The target is UPF0355 protein SE_2351 from Staphylococcus epidermidis.

Target sequence: MAKITVVNNQDELYKVINQKKSEGYLETELAVISKSKLHLDDLHNSQISLMATSGSFSDRMSRLLTGEDGEETVLSRYDLTDNELEGYKQDILNDKMLVVANSDRSSHDEVEDNNAAYKEVDITHYAAESEGPKA

Starting minibinder sequence: SNEIIVTITLDPANPDLKPDEDYEVSVFLLNEKGWRVEKGFMLAGETDTLIYSKKLKKLRVRVRNKKGEPVDATVEVQ

Predicted complex (target, then binder):
């Protein structure tokens, strides 16, 4: 059963994440849901899942999901009452973030599934030959 | 530079893509600790640009329709 905590800012986000880790949650069992993609180095250097509801991986904020509510689509994977769903949806729309503590490791299990249809890129061999100062 | 640029495109000529449907895009990222995932949505015909550290070892992009079925995407790294 997923446990959801609403946070209002970056300081609260890290406090809740650290609290969940002290409670025994692995980073692979934690996710953060936000309206737009988070650009936080500590999250990028973790195993914590990041989910954006606005339909953008980049800083693009002008696109709306077609015919569906992005918040509702993301939240539908959790067993929420109608009141909980509406409340969390409004929190996301008001630029709050949700920390989800869920012992389900499905996203990491998906990575280990060799039959999954995905495109893989080995970054340790990138095509750029520019090894001098940053261009 | 210390960064790589990843471009994901859902080619509108792909017959498996419908113009009015949102596609779940998962980007799996292998860092020094292991794998993590970023998830979001894209429309057919869209191109999304992501920036990551060169310390990233691998990435995998998976796109699924609402039925959970995979669809092809174009992924370019610079």
């Amino acid at each position: 059963m997923a446990k959801i905590t609403v946070v209002n800012n970056q300081d609260e986000l890290y406090k809740v994440i650290n609290q969940k880790k002290s409670e025994g949650y692995l980073e692979t069992e934690l996710a953060v849901i936000s309206k737009s993609k988070l650009h936080l180095d500590d999250l990028h250097n973790s195993q914590i899942s990041l989910m954006a509801t606005s339909g953008s991986f980049s800083d693009r904020m002008s696109r709306l999901l077609t015919g569906e509510d992005g918040e509702e689509t993301v939240l539908s994977r959790y067993d929420l009452t109608d009141n909980e769903l509406e409340g969390y949806k409004q929190d996301i729309l008001n630029d709050k973030m949700l920390v989800v503590a869920n012992s389900d490791r499905s996203s990491h299990d998906e990575v280990e599934d060799n039959n999954a249809a995905y495109k893989e890129v080995d970054i340790t061999h990138y095509a750029a030959e520019s090894e001098g100062p940053k261009a | 530079s210390n960064e790589i640029i990843v471009t994901i495109t859902l080619d509108p000529a792909n017959p498996d893509l419908k113009p009015d449907e949102d596609y779940e895009v998962s980007v799996f990222l292998l860092n020094e600790k292991g794998w993590r995932v970023e998830k979001g949505f894209m429309l057919a015909g869209e191109t999304d640009t992501l920036i990551y550290s060169k310390k990233l070892k691998k990435l995998r992009v998976r796109v699924r329709n609402k039925k959970g079925e995979p669809v092809d995407a174009t992924v370019e790294v610079q």

All structures and binding outcomes described here are computed predictions rather than measurements.

The first step gives the binder lysine in place of Val37, arginine in place of Leu43 and isoleucine in place of Leu59. Predicted target engagement is comparable to that of the starting design, which remains the incumbent, the best design so far. On strand 3, binder Lys37 keeps the backbone hydrogen bond to target Leu50 and adds a salt bridge to target Glu110. The loop arginine reaches target Ser62, while the isoleucine reproduces leucine's contacts. Packing lost elsewhere, against target Phe57 and Val111, may offset the additions.

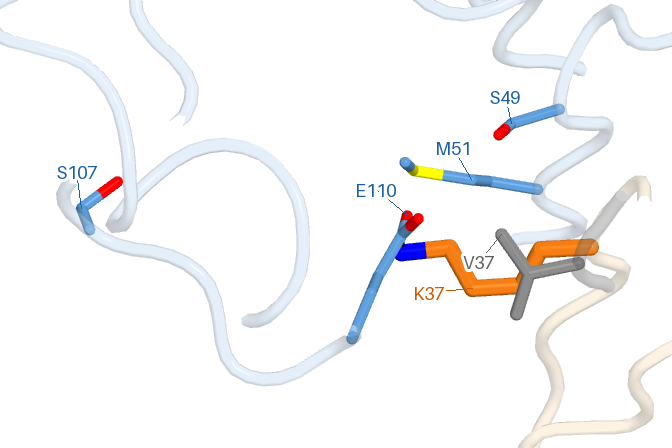
Lysine (orange) in place of binder Val37 (gray), with target Ser49, Met51, Ser107 and Glu110 in blue. The close-ups each come from a single predicted structure, whose polar contacts are dashed; the text counts only contacts that most of the models share.

The next variant has glutamate in place of Leu43, histidine in place of Glu46 and isoleucine in place of Arg60. Its predicted binding is judged worse than the incumbent's. The glutamate and histidine both gain hydrogen bonds to target Ser62. On strand 5, however, isoleucine cannot supply the arginine's hydrogen bond to target Tyr118 or its salt bridge to target Glu120, a plausible cost.

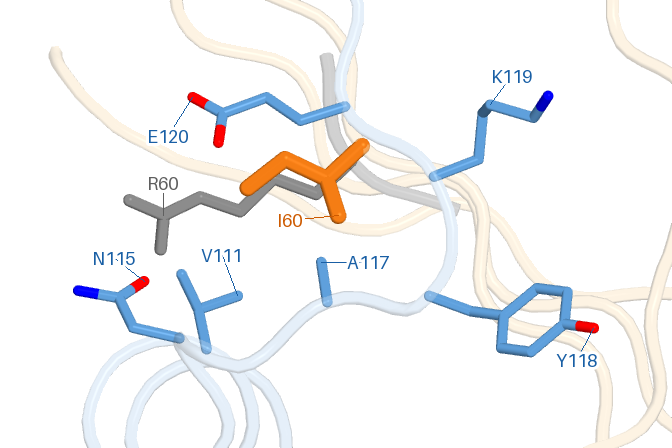
Isoleucine in place of binder Arg60, near target Ala117, Tyr118 and Glu120.

With serine in place of Asn31 and tyrosine in place of Phe41, the design is expected to bind far worse than the incumbent. It cannot be placed reliably on the target. Previously, binder Asn31 hydrogen-bonds to the backbone of target His44 and Ser46, and binder Phe41 rests against target Gly55, Thr73 and Val74. Serine may be too short, or tyrosine's hydroxyl poorly accommodated.

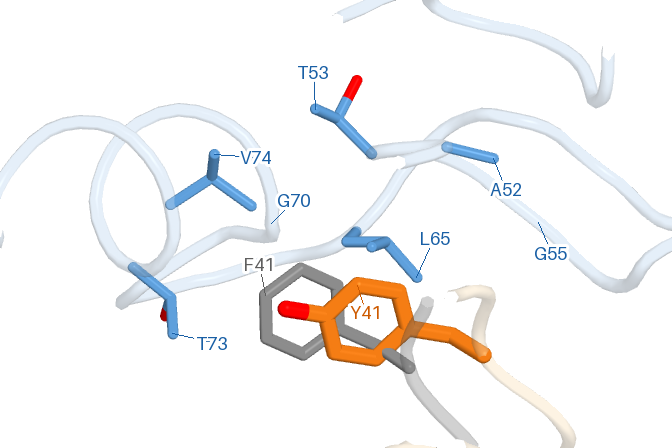
Tyrosine in place of binder Phe41, near target Gly55, Thr73 and Val74.

Introducing aspartate in place of Glu32, arginine in place of Lys39 and arginine in place of Lys55 is predicted to destabilize the complex. Binder loop positions 32 and 55 make no lasting contact before or after. On strand 3, binder Arg39 keeps lysine's contacts and adds a hydrogen bond to target Ser107, but still holds a positive charge near target Arg77. The salt bridge from binder Lys33 to target Glu27 disappears, which may contribute.

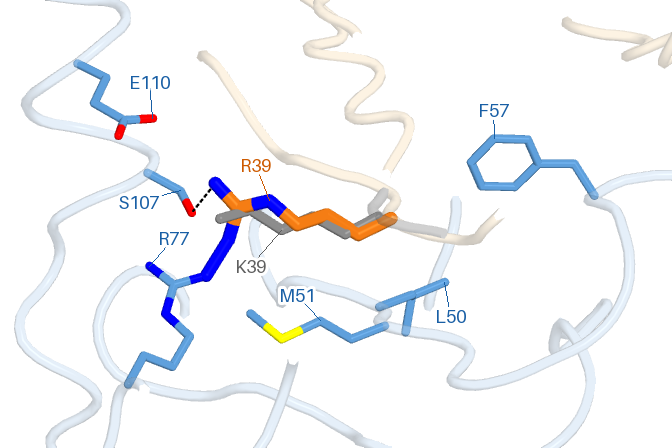
Arginine in place of binder Lys39, near target Met51, Arg77, Ser107 and Glu110.

Phenylalanine in place of Val25, leucine in place of Thr49 and valine in place of Arg64 together slightly reduce modelled engagement. On strand 2, binder Val25 lies against target Phe57, whereas the larger phenylalanine finds no stable partner. Binder Leu49 gains a hydrogen bond from its backbone to target Lys37, and position 64 stays out of contact. Reduced packing around target Phe57 may account for the small decline.

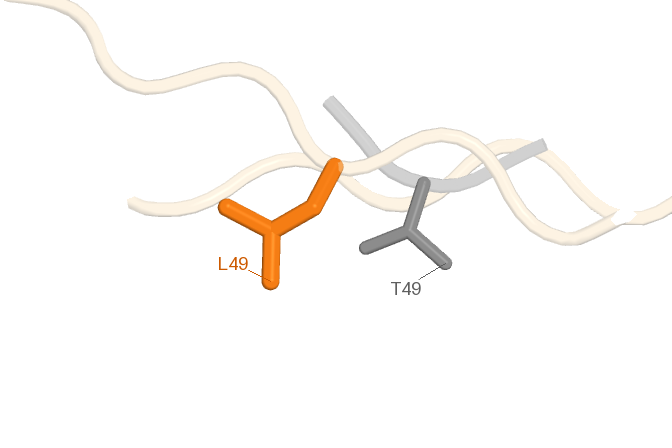
Leucine in place of binder Thr49, with no target residue near enough to draw.

A variant with phenylalanine in place of Ile4, leucine in place of Val37 and tyrosine in place of Leu59 is assessed next. Its predicted binding is far worse, and no dependable arrangement emerges. In the incumbent, binder Ile4 and Leu59 both meet target Ile123, so two aromatic rings might crowd this aliphatic patch. The substitution at 37, beside target Ser49, could also be responsible.

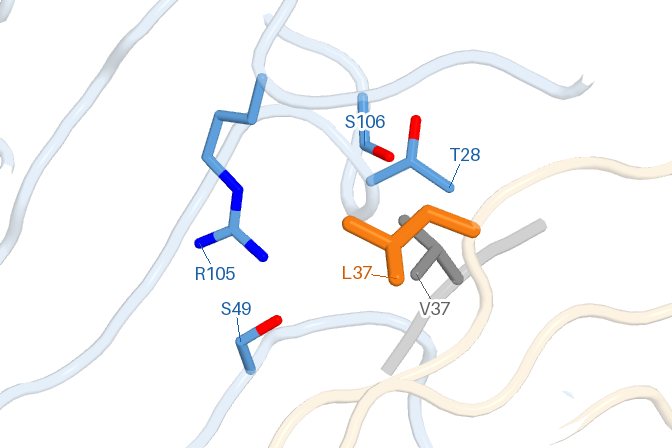
Leucine in place of binder Val37, with the old binder overlaid on the new pose, near target Thr28, Ser49, Arg105 and Ser106.

If the binder takes arginine in place of Ile4, phenylalanine in place of Val37 and tyrosine in place of Leu50, it is expected to match the incumbent, which is retained. Binder position 4 moves from target Ile123 to Tyr126, and position 50 from target Phe57 to Lys37, while the phenylalanine adds contact with target Met51. These exchanges appear to balance.

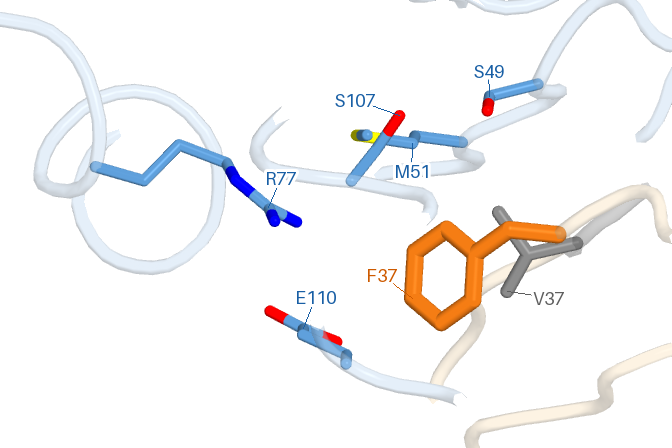
Phenylalanine in place of binder Val37, near target Ser49, Met51 and Arg77.

Histidine in place of Arg36, with lysine in place of Gly40, leaves the predicted stability of the complex about unchanged, and neither is kept. The histidine trades a hydrogen bond to the backbone of target His44 for bonds to that of target Leu43 and Ile48. The new lysine approaches the like-charged target Lys37 without evident net cost.

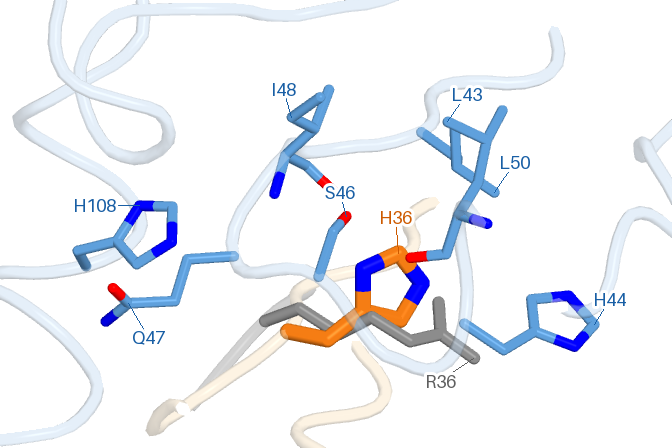
Histidine in place of binder Arg36, near target Leu43, His44, Ile48 and Leu50.

The following step puts methionine in place of Lys39 and isoleucine in place of Leu59. Predicted engagement is greatly improved, and this design becomes the incumbent. Binder Met39 preserves backbone pairing with target Leu50 and Ala52, and extends its packing from target Met51 to Val74. It gives up a salt bridge to target Glu110 but removes the charge beside target Arg77, suggesting that this site prefers a flexible nonpolar chain to lysine or arginine. Binder Ile59 keeps its backbone bond to target Val121. Methionine seems the likelier contributor, although neither substitution is tested alone.

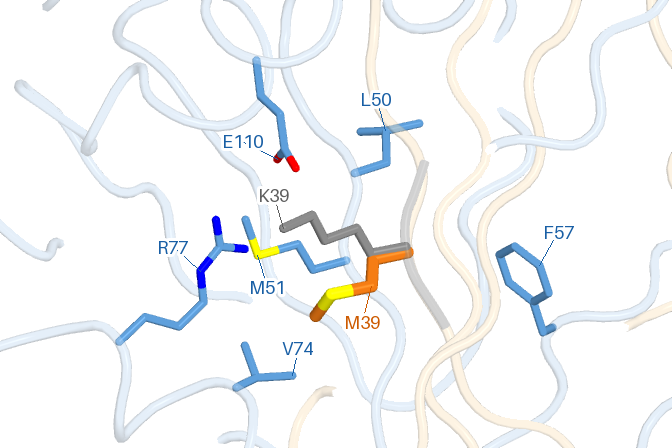
Methionine in place of binder Lys39, near target Met51, Val74, Arg77 and Glu110.

Lysine in place of Val37, serine in place of Gly40 and asparagine in place of Leu50 are then tried on the new incumbent. Computed binding is far worse, with no trustworthy placement on the target. Binder Leu50 previously covers part of target Phe57, which binder Gly40 grazes. Polar replacements might disturb that surface, but there are no new contacts to confirm this.

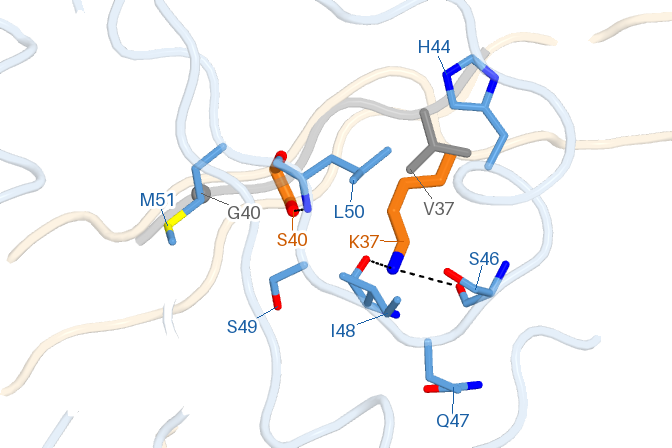
Lysine and serine in place of binder Val37 and Gly40, with the old binder overlaid on the new pose, near target Gln47, Ser49 and Leu50.

If lysine goes in place of Val37 and valine in place of Ala73, the incumbent is predicted to remain the better binder. The lysine bridges to target Glu110 but also lies near target Arg77, while the loop valine makes fuller contact with target Lys119 than alanine does. Binder Val25 and Val27 both leave target Phe57, which may outweigh these gains.

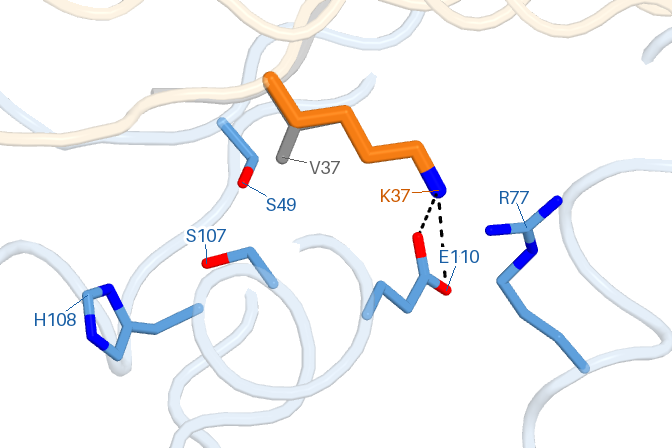
Lysine in place of binder Val37, near target Ser49, Arg77 and Glu110.

Combining arginine in place of Leu43, asparagine in place of Leu50 and valine in place of Ala73 strongly destabilizes the modelled complex. The arginine exchanges nonpolar contact with target Leu65 for a position against the like-charged target Arg63. The asparagine hydrogen-bonds to target Lys37 and the valine meets target Lys119, but the whole binder shifts and its Ile4 leaves target Ile123, making the cause hard to assign.

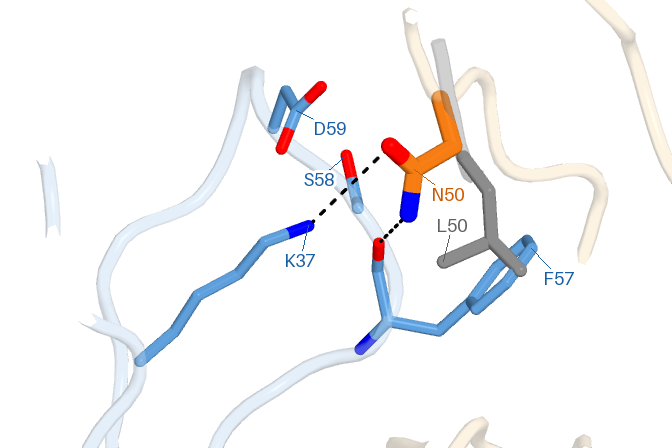
Asparagine in place of binder Leu50, near target Lys37 and Phe57.

With valine in place of Gly40, aspartate in place of Arg60 and alanine in place of Val61, predicted engagement is reduced. The binder shifts, and although the new valine touches target Lys37, strand 5 loses both the salt bridge from position 60 to target Glu120 and the backbone bond from 61 to target Lys119. As with the earlier isoleucine, removing a positive charge beside that glutamate is probably unfavorable.

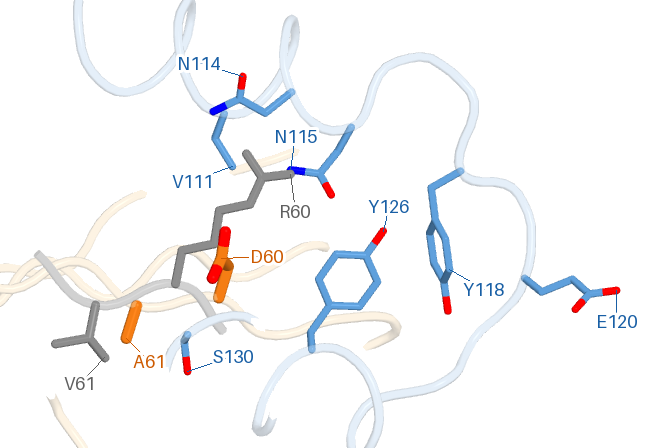
Aspartate and alanine in place of binder Arg60 and Val61, near target Asn115, Tyr118, Glu120 and Ser130.

Another variant carries histidine in place of Val37, tyrosine in place of Leu43 and serine in place of Tyr52. Its computed binding is judged far worse. In a displaced pose, the new tyrosine hydrogen-bonds along the backbone from target Arg63 to Thr66. However, the histidine lacks the backbone pairing with target Leu50, and the serine loses the bond to target Lys37. New loop contacts seem a poor replacement for strand pairing.

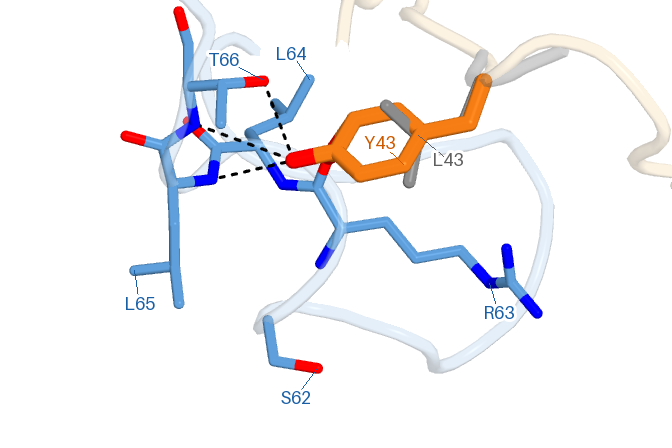
Tyrosine in place of binder Leu43, with the old binder overlaid on the new pose, near target Ser62 through Thr66.

Given lysine in place of Val37, arginine in place of Leu43 and valine in place of Ala73, the design is expected to slightly outperform the incumbent, and all three are carried forward. The lysine again bridges to target Glu110, and the valine both touches target Lys119 and bonds to it through the backbone. Only the arginine distinguishes this design from the earlier, poorer lysine and valine pair, yet it has no persistent target contact, so its contacts do not explain the difference.

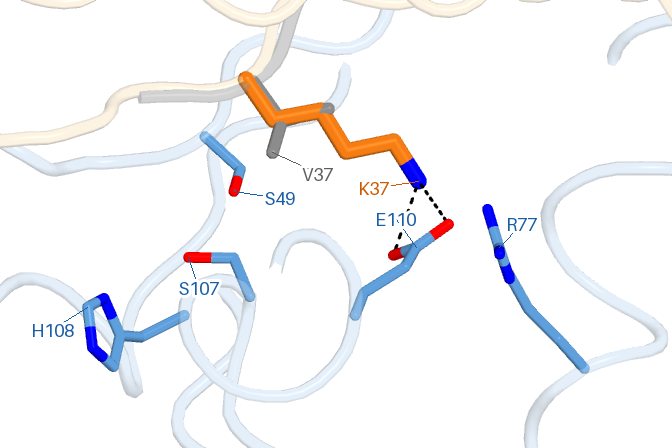
Lysine in place of binder Val37, near target Arg77, Ser107, His108 and Glu110.

Glycine in place of Asp20, with serine in place of Gly40, is predicted to destabilize the complex greatly. The serine adds hydrogen bonds to the backbone of target Ala52 and Gly55, while loop position 20, previously out of contact, only brushes target Glu68. These contacts do not explain so large a decline, though glycine may loosen the loop, and binder Phe41 loses contact with target Thr53.

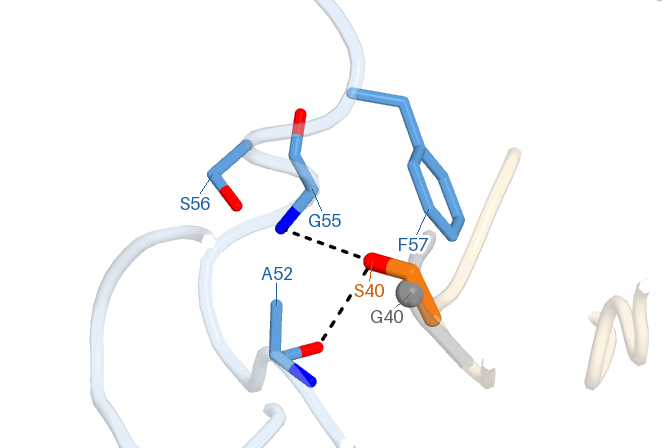
Serine in place of binder Gly40, near target Ala52, Gly55 and Phe57.

Serine in place of Gly40, asparagine in place of Leu50 and lysine in place of Thr74 together improve predicted engagement, giving a new incumbent. On strand 4, the asparagine exchanges leucine's packing against target Phe57 for a hydrogen bond to target Lys37. The serine makes only glancing contact and the new lysine no steady one, while binder Asp22 gains a salt bridge to target Arg63. These polar contacts may help, but no single substitution can be credited.

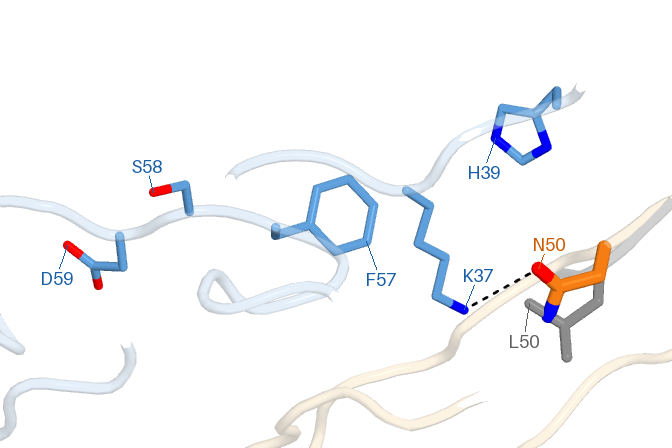
Asparagine in place of binder Leu50, near target Lys37, His39 and Phe57.

This design is the best overall, with a confidently modelled interface and far better predicted binding than the starting binder. It carries Lys37, Met39, Ser40, Arg43, Asn50, Ile59, Val73 and Lys74.

Final sequence: SNEIIVTITLDPANPDLKPDEDYEVSVFLLNEKGWRKEMSFMRAGETDTNIYSKKLKKIRVRVRNKKGEPVDVKVEVQ

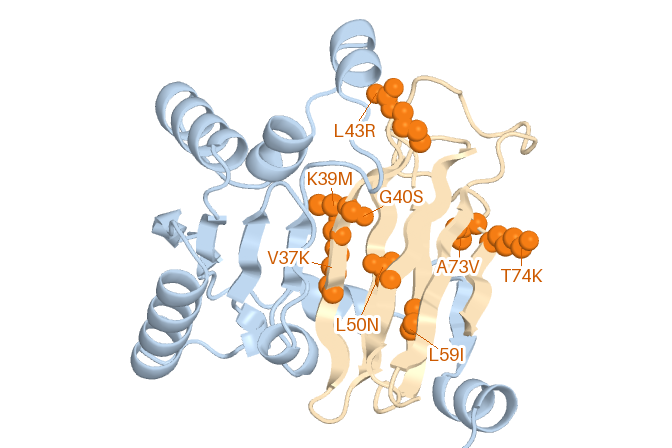
The final complex, with the target pale blue, the binder pale orange and side chains that differ from the start as orange spheres.

The predictions favor a binder that pairs backbones with two target strands: binder positions 37 and 39 with target Leu50 and Ala52, and binder positions 57, 59 and 61 with the target stretch from Lys119 to Thr124. Along the first, they favor an uncharged, flexible side chain at 39, facing target Met51 and Val74, with phenylalanine retained at 41 and a hydrogen-bonding asparagine at 31. Along the second, they favor aliphatic residues at 4 and 59 against target Ile123, and arginine at 60 beside target Glu120. Binder Lys37, Arg62 and Arg64 complement target Glu110.

The predictions argue against positive charge at binder position 39, loss of arginine at 60, simultaneous aromatic residues at 4 and 59, and changes that break strand pairing, although each inference rests on combined substitutions. Preferences at 37, 40, 43 and 50 depend on context: the residues found there in the best design also occur in variants predicted to bind far worse, so they are best judged in combination.